Client: The target is a retropepsin-like aspartic protease family protein from Sphingomonadaceae: MIVDALPPPALQAPAPTQAESPAAPQTTGFRPIALRPSAAGHFHASGTLNGQPVEIIIDTGASATVVDRTWADAQKLPLVPLSQTAGGVGGAALTAARVDNAQLSVGGVALPGAAVVAIDLGSVIGQLRAAGVTPPQVVIGTNVLKRWRAVIDYATNTLWLAPTPA

The starting nanobody, numbered sequentially, is: QVQLQESGGGLVQPGGSLRLSCAASGSLGSFLGMGWYRQTPGNQRELVATINVRGSIKYADSLKGRFTISRENAENTVYLQMNSLKPEDTAIYYCKYQGISNVLDIRDYWGQGTQVTVSS

Backbone model:
Amino acid sequence: MIVDALPPPALQAPAPTQAESPAAPQTTGFRPIALRPSAAGHFHASGTLNGQPVEIIIDTGASATVVDRTWADAQKLPLVPLSQTAGGVGGAALTAARVDNAQLSVGGVALPGAAVVAIDLGSVIGQLRAAGVTPPQVVIGTNVLKRWRAVIDYATNTLWLAPTPA
Amino acid sequence: QVQLQESGGGLVQPGGSLRLSCAASGSLGSFLGMGWYRQTPGNQRELVATINVRGSIKYADSLKGRFTISRENAENTVYLQMNSLKPEDTAIYYCKYQGISNVLDIRDYWGQGTQVTVSS
Repeated sequence: MIVDALPPPALQAPAPTQAESPAAPQTTGFRPIALRPSAAGHFHASGTLNGQPVEIIIDTGASATVVDRTWADAQKLPLVPLSQTAGGVGGAALTAARVDNAQLSVGGVALPGAAVVAIDLGSVIGQLRAAGVTPPQVVIGTNVLKRWRAVIDYATNTLWLAPTPA
Repeated sequence: QVQLQESGGGLVQPGGSLRLSCAASGSLGSFLGMGWYRQTPGNQRELVATINVRGSIKYADSLKGRFTISRENAENTVYLQMNSLKPEDTAIYYCKYQGISNVLDIRDYWGQGTQVTVSS
């Protein structure tokens, strides 16, 4: 009984190594988007905003999805100042606006109703350019990623988005 | 916490050489660039040399190829080889590390500085 049926003392066995074959992501029906890693460790994608091509950075550390204000103005995007809703009149309110009825897509996946805020990204763009990193017009944050139940697969550099928002 | 440790400064005669080093450690964020700046009393810090995450190098125009920046791959360490030193190169030399944690959070970190003195 004790002989060969007894394993060595049951150490805290690591999770089965077959767990390195991770459970398939819950991405049935999700649309894949190829991501391009940058030297700075971020993921880039191509997309459009109101029909205009944009370079997109996917940023899980950003709560909002933003577009560069100077670029948005140059494209004549329909901007609505944010200060009207708070009654405040800060300098930030003069430079912040939302894109009215934004038409955002990433990798050919449309994101209807995505909230996009225009802010001045000039300093970020300048610093990324100086570092040799392609600067974005758009940074996609968690407001979009959560709403489309995004899954980022680092093994395949793939962003998976649900076909409809939550 | 972020720490930048400069070394290699000192006193040197005109025409001499020094090699500065800077090692960065701590919660730096992803590497975006490193470089050297210098400052004399009463003046702003001025660029000496930078190297970015793509390996591209920029020098202050006035250095005429006398200074060379290099970076150890896989290390957050940069070097500045300074040749043909002149009295006007006398300054405190500061290392800078530029890191990024997310796209909207780019930060500059500075070392304490190392004195370079070129005596006439």

Consultant: Every structure and binding outcome here is predicted from a model, not measured.

Client: The first step changes binder I to M at position 100 and I to L at position 106, both in CDR3. I100 rests on target H42, and I106 on V124, Q127 and L128. Is predicted binding stronger or weaker?

Consultant: Weaker, with no reliable pose. Both replacements remain hydrophobic, so shape may matter, but neither can be blamed individually.

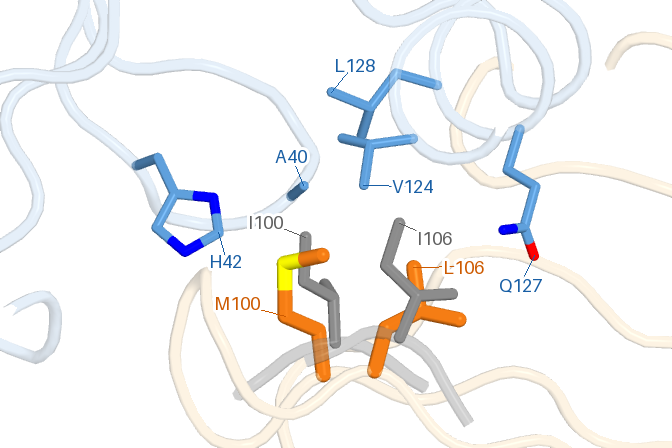
I100M and I106L overlaid on the earlier pose near target H42, V124, Q127 and L128, with old side chains gray, new ones orange and target residues blue. The close-ups each come from a single predicted structure, whose polar contacts are dashed; the text goes by what most predictions agree on, which may be fewer bonds.

Client: In CDR2, take V to I at position 53 and S to R at position 56. V53 contacts target A39 and A131; S56 has no steady partner. My colleague expects poorer binding. Do you?

Consultant: Yes, that is the prediction, and the pose is uncertain. Both changes add bulk, but their effects cannot be separated here.

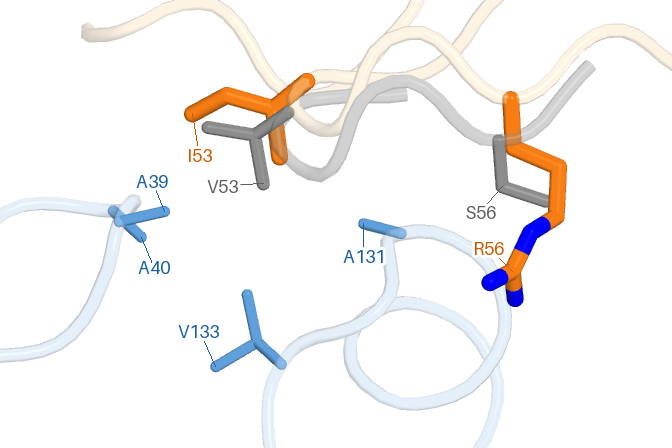
V53I and S56R with target A39, A40, A131 and V133.

Client: CDR3's V103 nestles against target H42, I57, D59 and V139, with a backbone hydrogen bond to D59. Does V to F at position 103 impair binding?

Consultant: No, predicted binding is intact. F103 keeps the backbone bond and shifts to target G61 and A62, while binder L104 gains target V124. The exchange seems to balance out, so we keep valine.

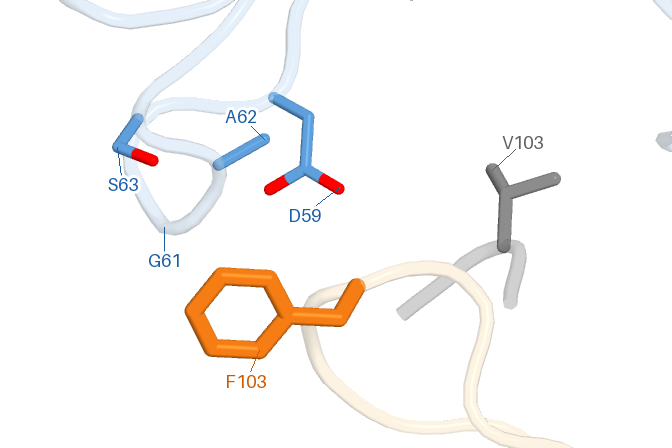
V103F near target D59, G61 and A62, with the old binder overlaid on the new pose.

Client: CDR1's L32 touches target L128 and A131; CDR3's N102 touches D59 and G61. Do L to H at position 32 and N to R at position 102 make a weaker binder?

Consultant: Yes, weaker in the model, without a dependable pose. Polar histidine may suit that hydrophobic patch poorly, though arginine could also be responsible.

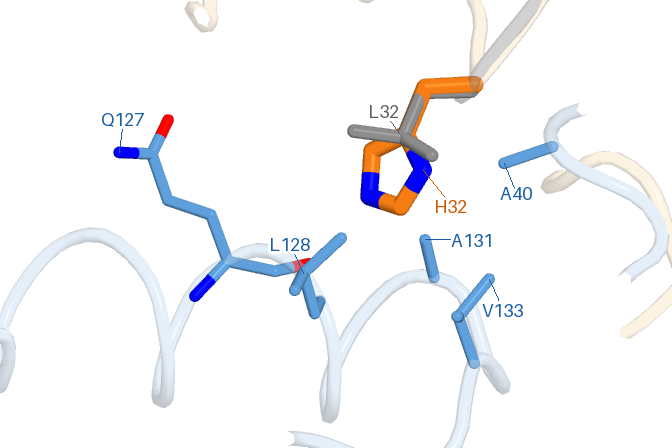
L32H overlaid on the earlier pose near target L128 and A131.

Client: Now pair L to H at position 32 with S to T at position 101, where CDR3's serine grazes target H42. What affinity change is expected?

Consultant: A decrease, again with an unresolved pose. H32 is common to both pairs, which makes it a suspect without isolating it.

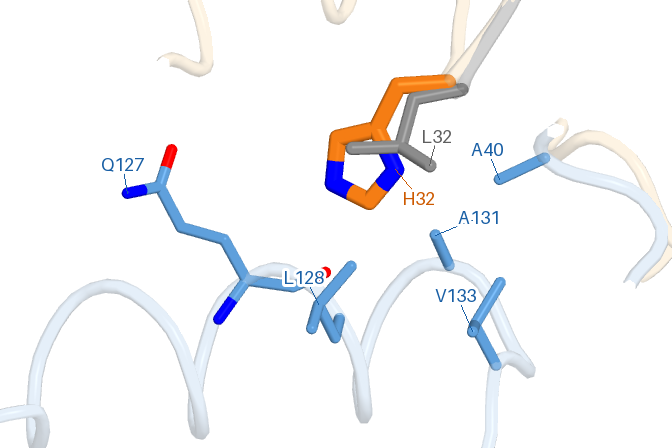
L32H overlaid on the earlier pose beside target Q127, L128 and A131.

Client: CDR3's Q98 hydrogen-bonds to target Q127. Is Q to S at position 98 likely to strengthen binding?

Consultant: No, it is predicted to weaken it. No trustworthy pose emerges, but serine is probably too short to reach Q127.

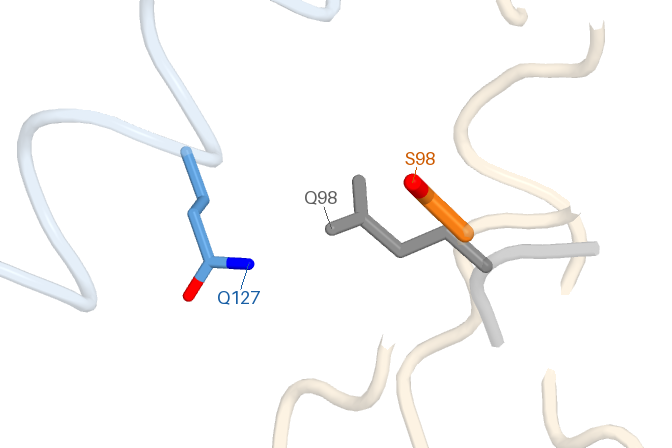
Q98S with target Q127.

Client: Take V to I at position 53 alone, beside target A39 and A131. Stronger or weaker?

Consultant: Weaker by prediction, with the pose in doubt. One extra carbon suffices, suggesting little room between those alanines.

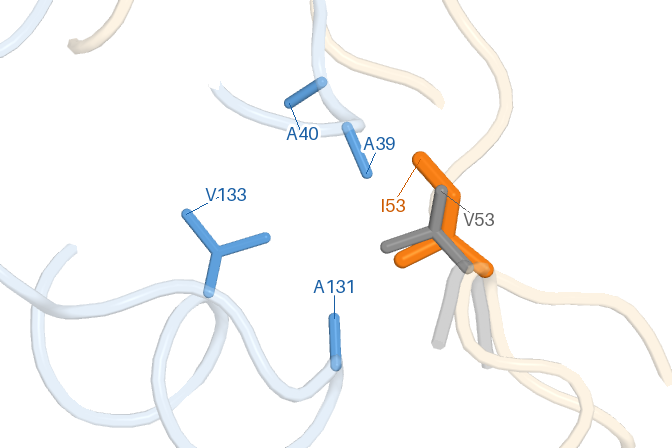
V53I with target A39, A40 and A131.

Client: Binder S101 only brushes target H42. My colleague thinks S to R at position 101 binds more poorly. Your opinion?

Consultant: No, predicted binding is comparable. Arginine also just brushes H42, and binder V103 loses its contact there. The longer side chain apparently finds no useful partner, so serine stays.

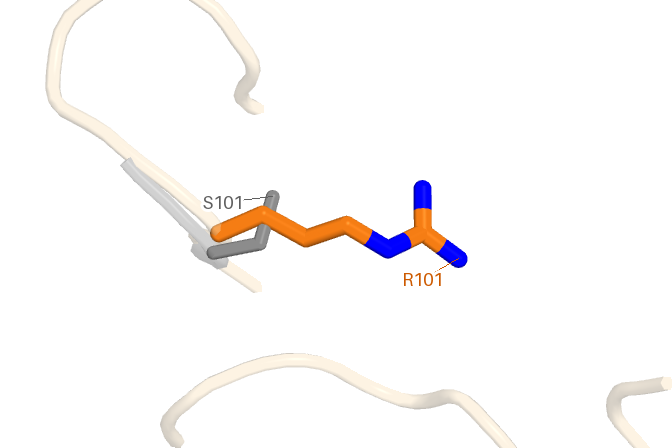
S101R, with no target residue close enough to draw.

Client: CDR3's L104 lightly touches target D59, L121 and V124. Does L to P at position 104 impair binding?

Consultant: Yes, the model has it impaired, and cannot place the binder reliably. Proline restricts the backbone and shortens the hydrophobic reach; either could matter.

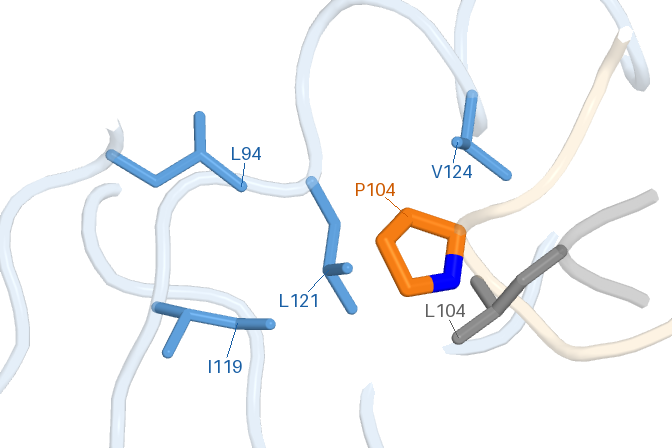
L104P with target L121 and V124.

Client: Binder I100 lies against target H42. Does I to E at position 100 make a weaker binder?

Consultant: No, a stronger one is predicted. Glutamate keeps that contact and adds a hydrogen bond to H42, plausibly the source of the gain. Binder V53 picks up target A40, and L104 picks up V89. Meanwhile L32 loses target L128, Q98 loses its bond to Q127, and I106 loses V124. This replaces the start as the best design so far.

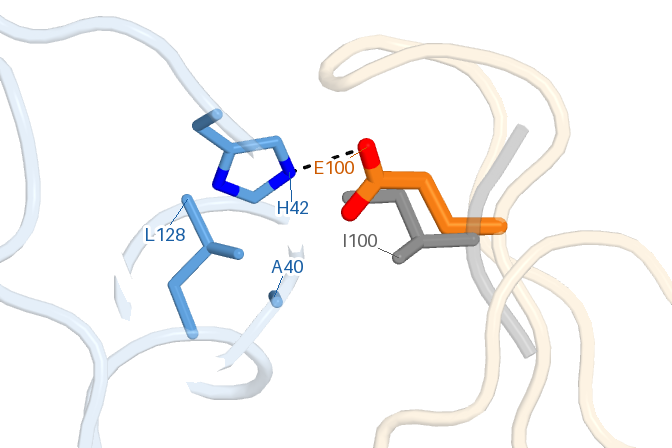
I100E with target A40, H42 and L128.

Client: On that design, try V to L at position 53 and E to Q at position 100. V53 touches target A39, A40 and A131, and E100 bonds to H42. What affinity change is expected?

Consultant: A decrease. Both replacements keep those contacts; binder L32 regains target L128, and L104 trades V89 for L121 and V124. The contacts don't explain the decline. Lost charge or added bulk might.

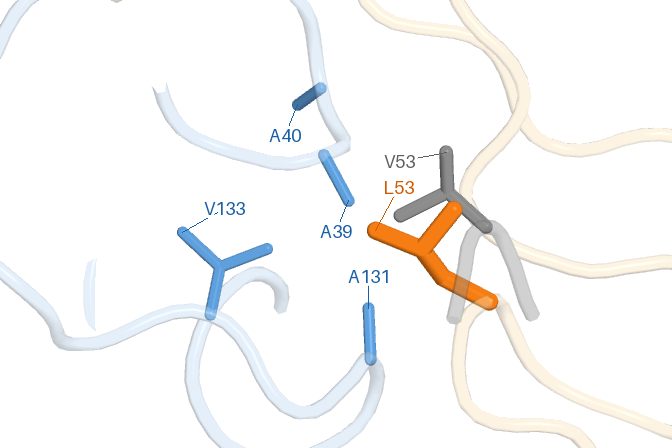
V53L with target A39, A40 and A131.

Client: CDR2's N52 hydrogen-bonds to the backbone of target A130 and A131, and L104 now contacts V66, V89 and V139. Is N to S at position 52, with L to P at position 104, likely to strengthen binding?

Consultant: No, predicted binding falls sharply, with no credible pose. Proline was already unfavorable alone, and serine may fall short of the target backbone, though its share is unknown.

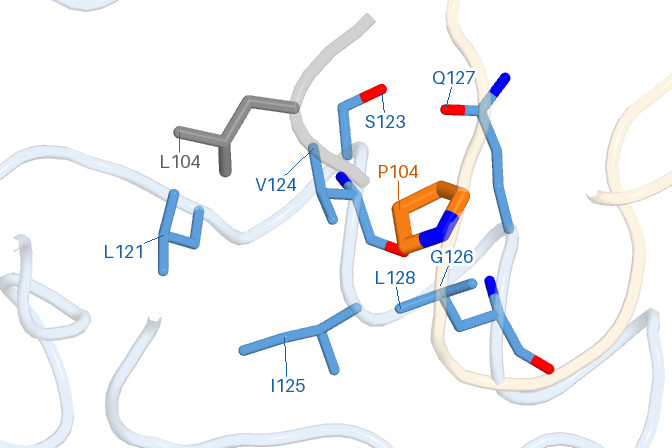
L104P overlaid on the earlier pose near target L121, V124 and L128.

Client: And L to K at position 104, where leucine meets those three target valines: stronger or weaker?

Consultant: Much weaker, the model predicts. The pose is unreliable, but a charge is probably costly among hydrophobic side chains.

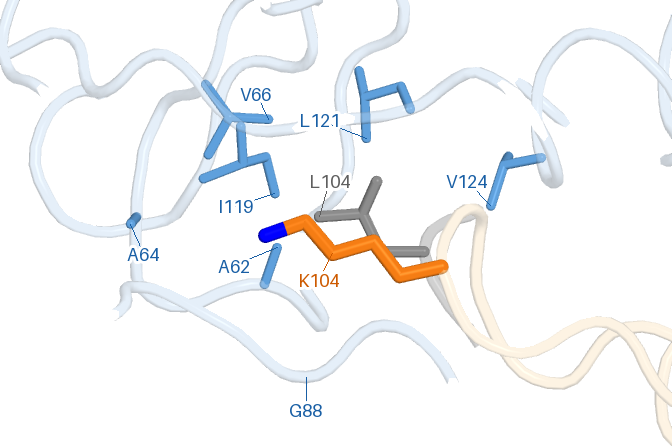
L104K with target V66, I119, L121 and V124.

Client: CDR3's D108 skims target Q127. My colleague expects D to N at position 108 to bind more poorly. Is that so?

Consultant: No, it is predicted to bind more strongly. N108 hydrogen-bonds to Q127, binder Q98 recovers its own bond there, and I106 regains target V124, although L104 loses V89. An amide can both donate and accept hydrogen bonds, which may suit glutamine better. N108 joins E100 in the best design so far.

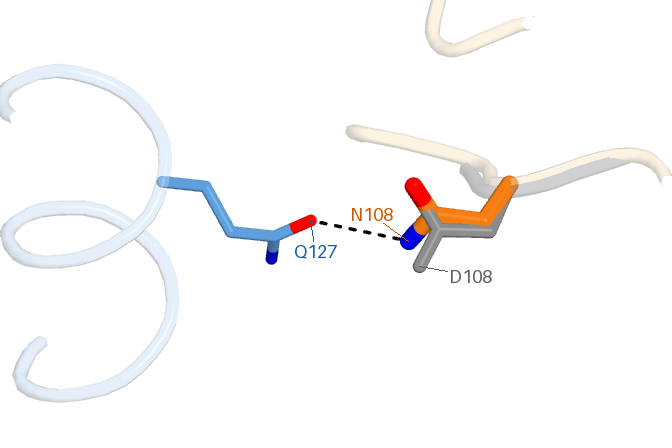
D108N with target Q127.

Client: Binder V53 still sits against target A39, A40 and A131. Does V to F at position 53 impair binding?

Consultant: Yes, severely in the prediction, leaving no convincing pose. Along with the isoleucine result, this suggests a cramped site.

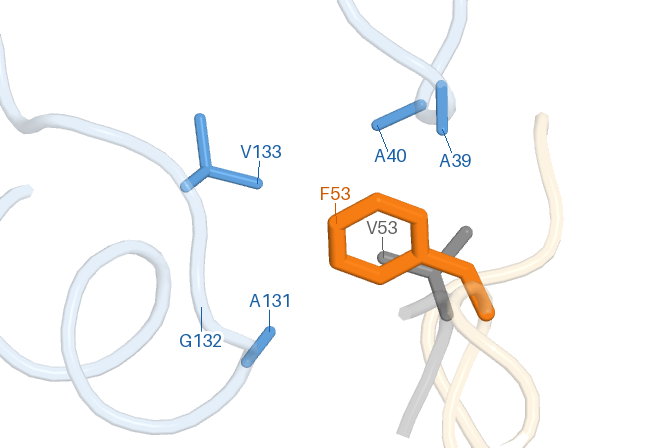
V53F with target A39, A40, A131 and G132.

Client: CDR1's S30 makes slight contact with target A40, while the binder's I57 in CDR2 has no steady partner. Do S to R at position 30 and I to T at position 57 make a weaker binder?

Consultant: No, a stronger one in the model, and both are kept. R30 lies along target A40 and H42, hydrogen-bonding to the A40 backbone and to H42. T57 has no lasting contact. Arginine's reach is the likelier explanation, but neither change appears alone.

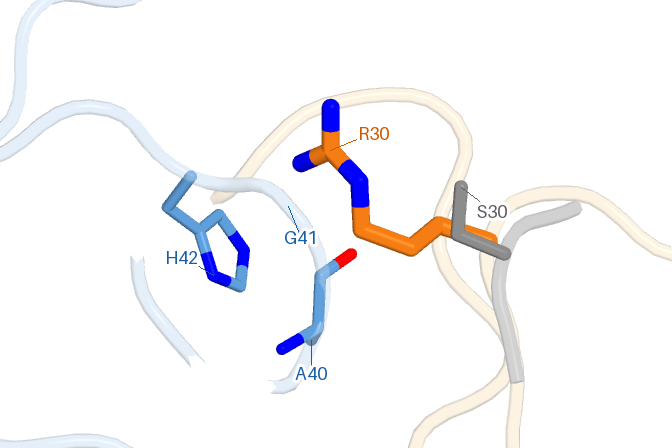
S30R with target A40, G41 and H42.

Client: Which design is best overall?

Consultant: The one carrying R30, T57, E100 and N108. It is predicted to bind far better than the start, with moderate confidence in its interface. Its sequence is: QVQLQESGGGLVQPGGSLRLSCAASGSLGRFLGMGWYRQTPGNQRELVATINVRGSTKYADSLKGRFTISRENAENTVYLQMNSLKPEDTAIYYCKYQGESNVLDIRNYWGQGTQVTVSS

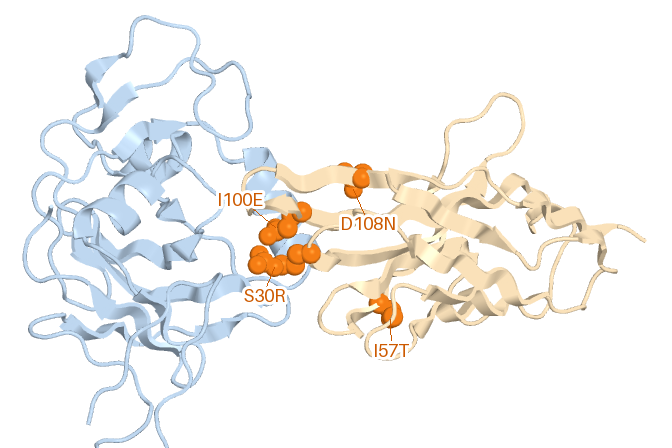
The final complex, target pale blue and binder pale orange, with side chains that differ from the start as orange spheres.

Client: What does this target want from a binder?

Consultant: The predictions favor hydrogen-bonding partners at two sites: binder R30 and E100 at target H42, and the amides Q98 and N108 at target Q127. Binder N52 and R54 bond to the target backbone at A130 and G132, and V103 uses its own backbone to bond to target D59.

They also favor well-fitted hydrophobic side chains: binder L32 and I106 against the target helix around L128, L104 against target V66, and a compact valine at position 53. Extra size at positions 101 and 103 brings no predicted benefit. The model argues against enlarging V53, shortening Q98, or putting proline or lysine at position 104, and less firmly against histidine at position 32.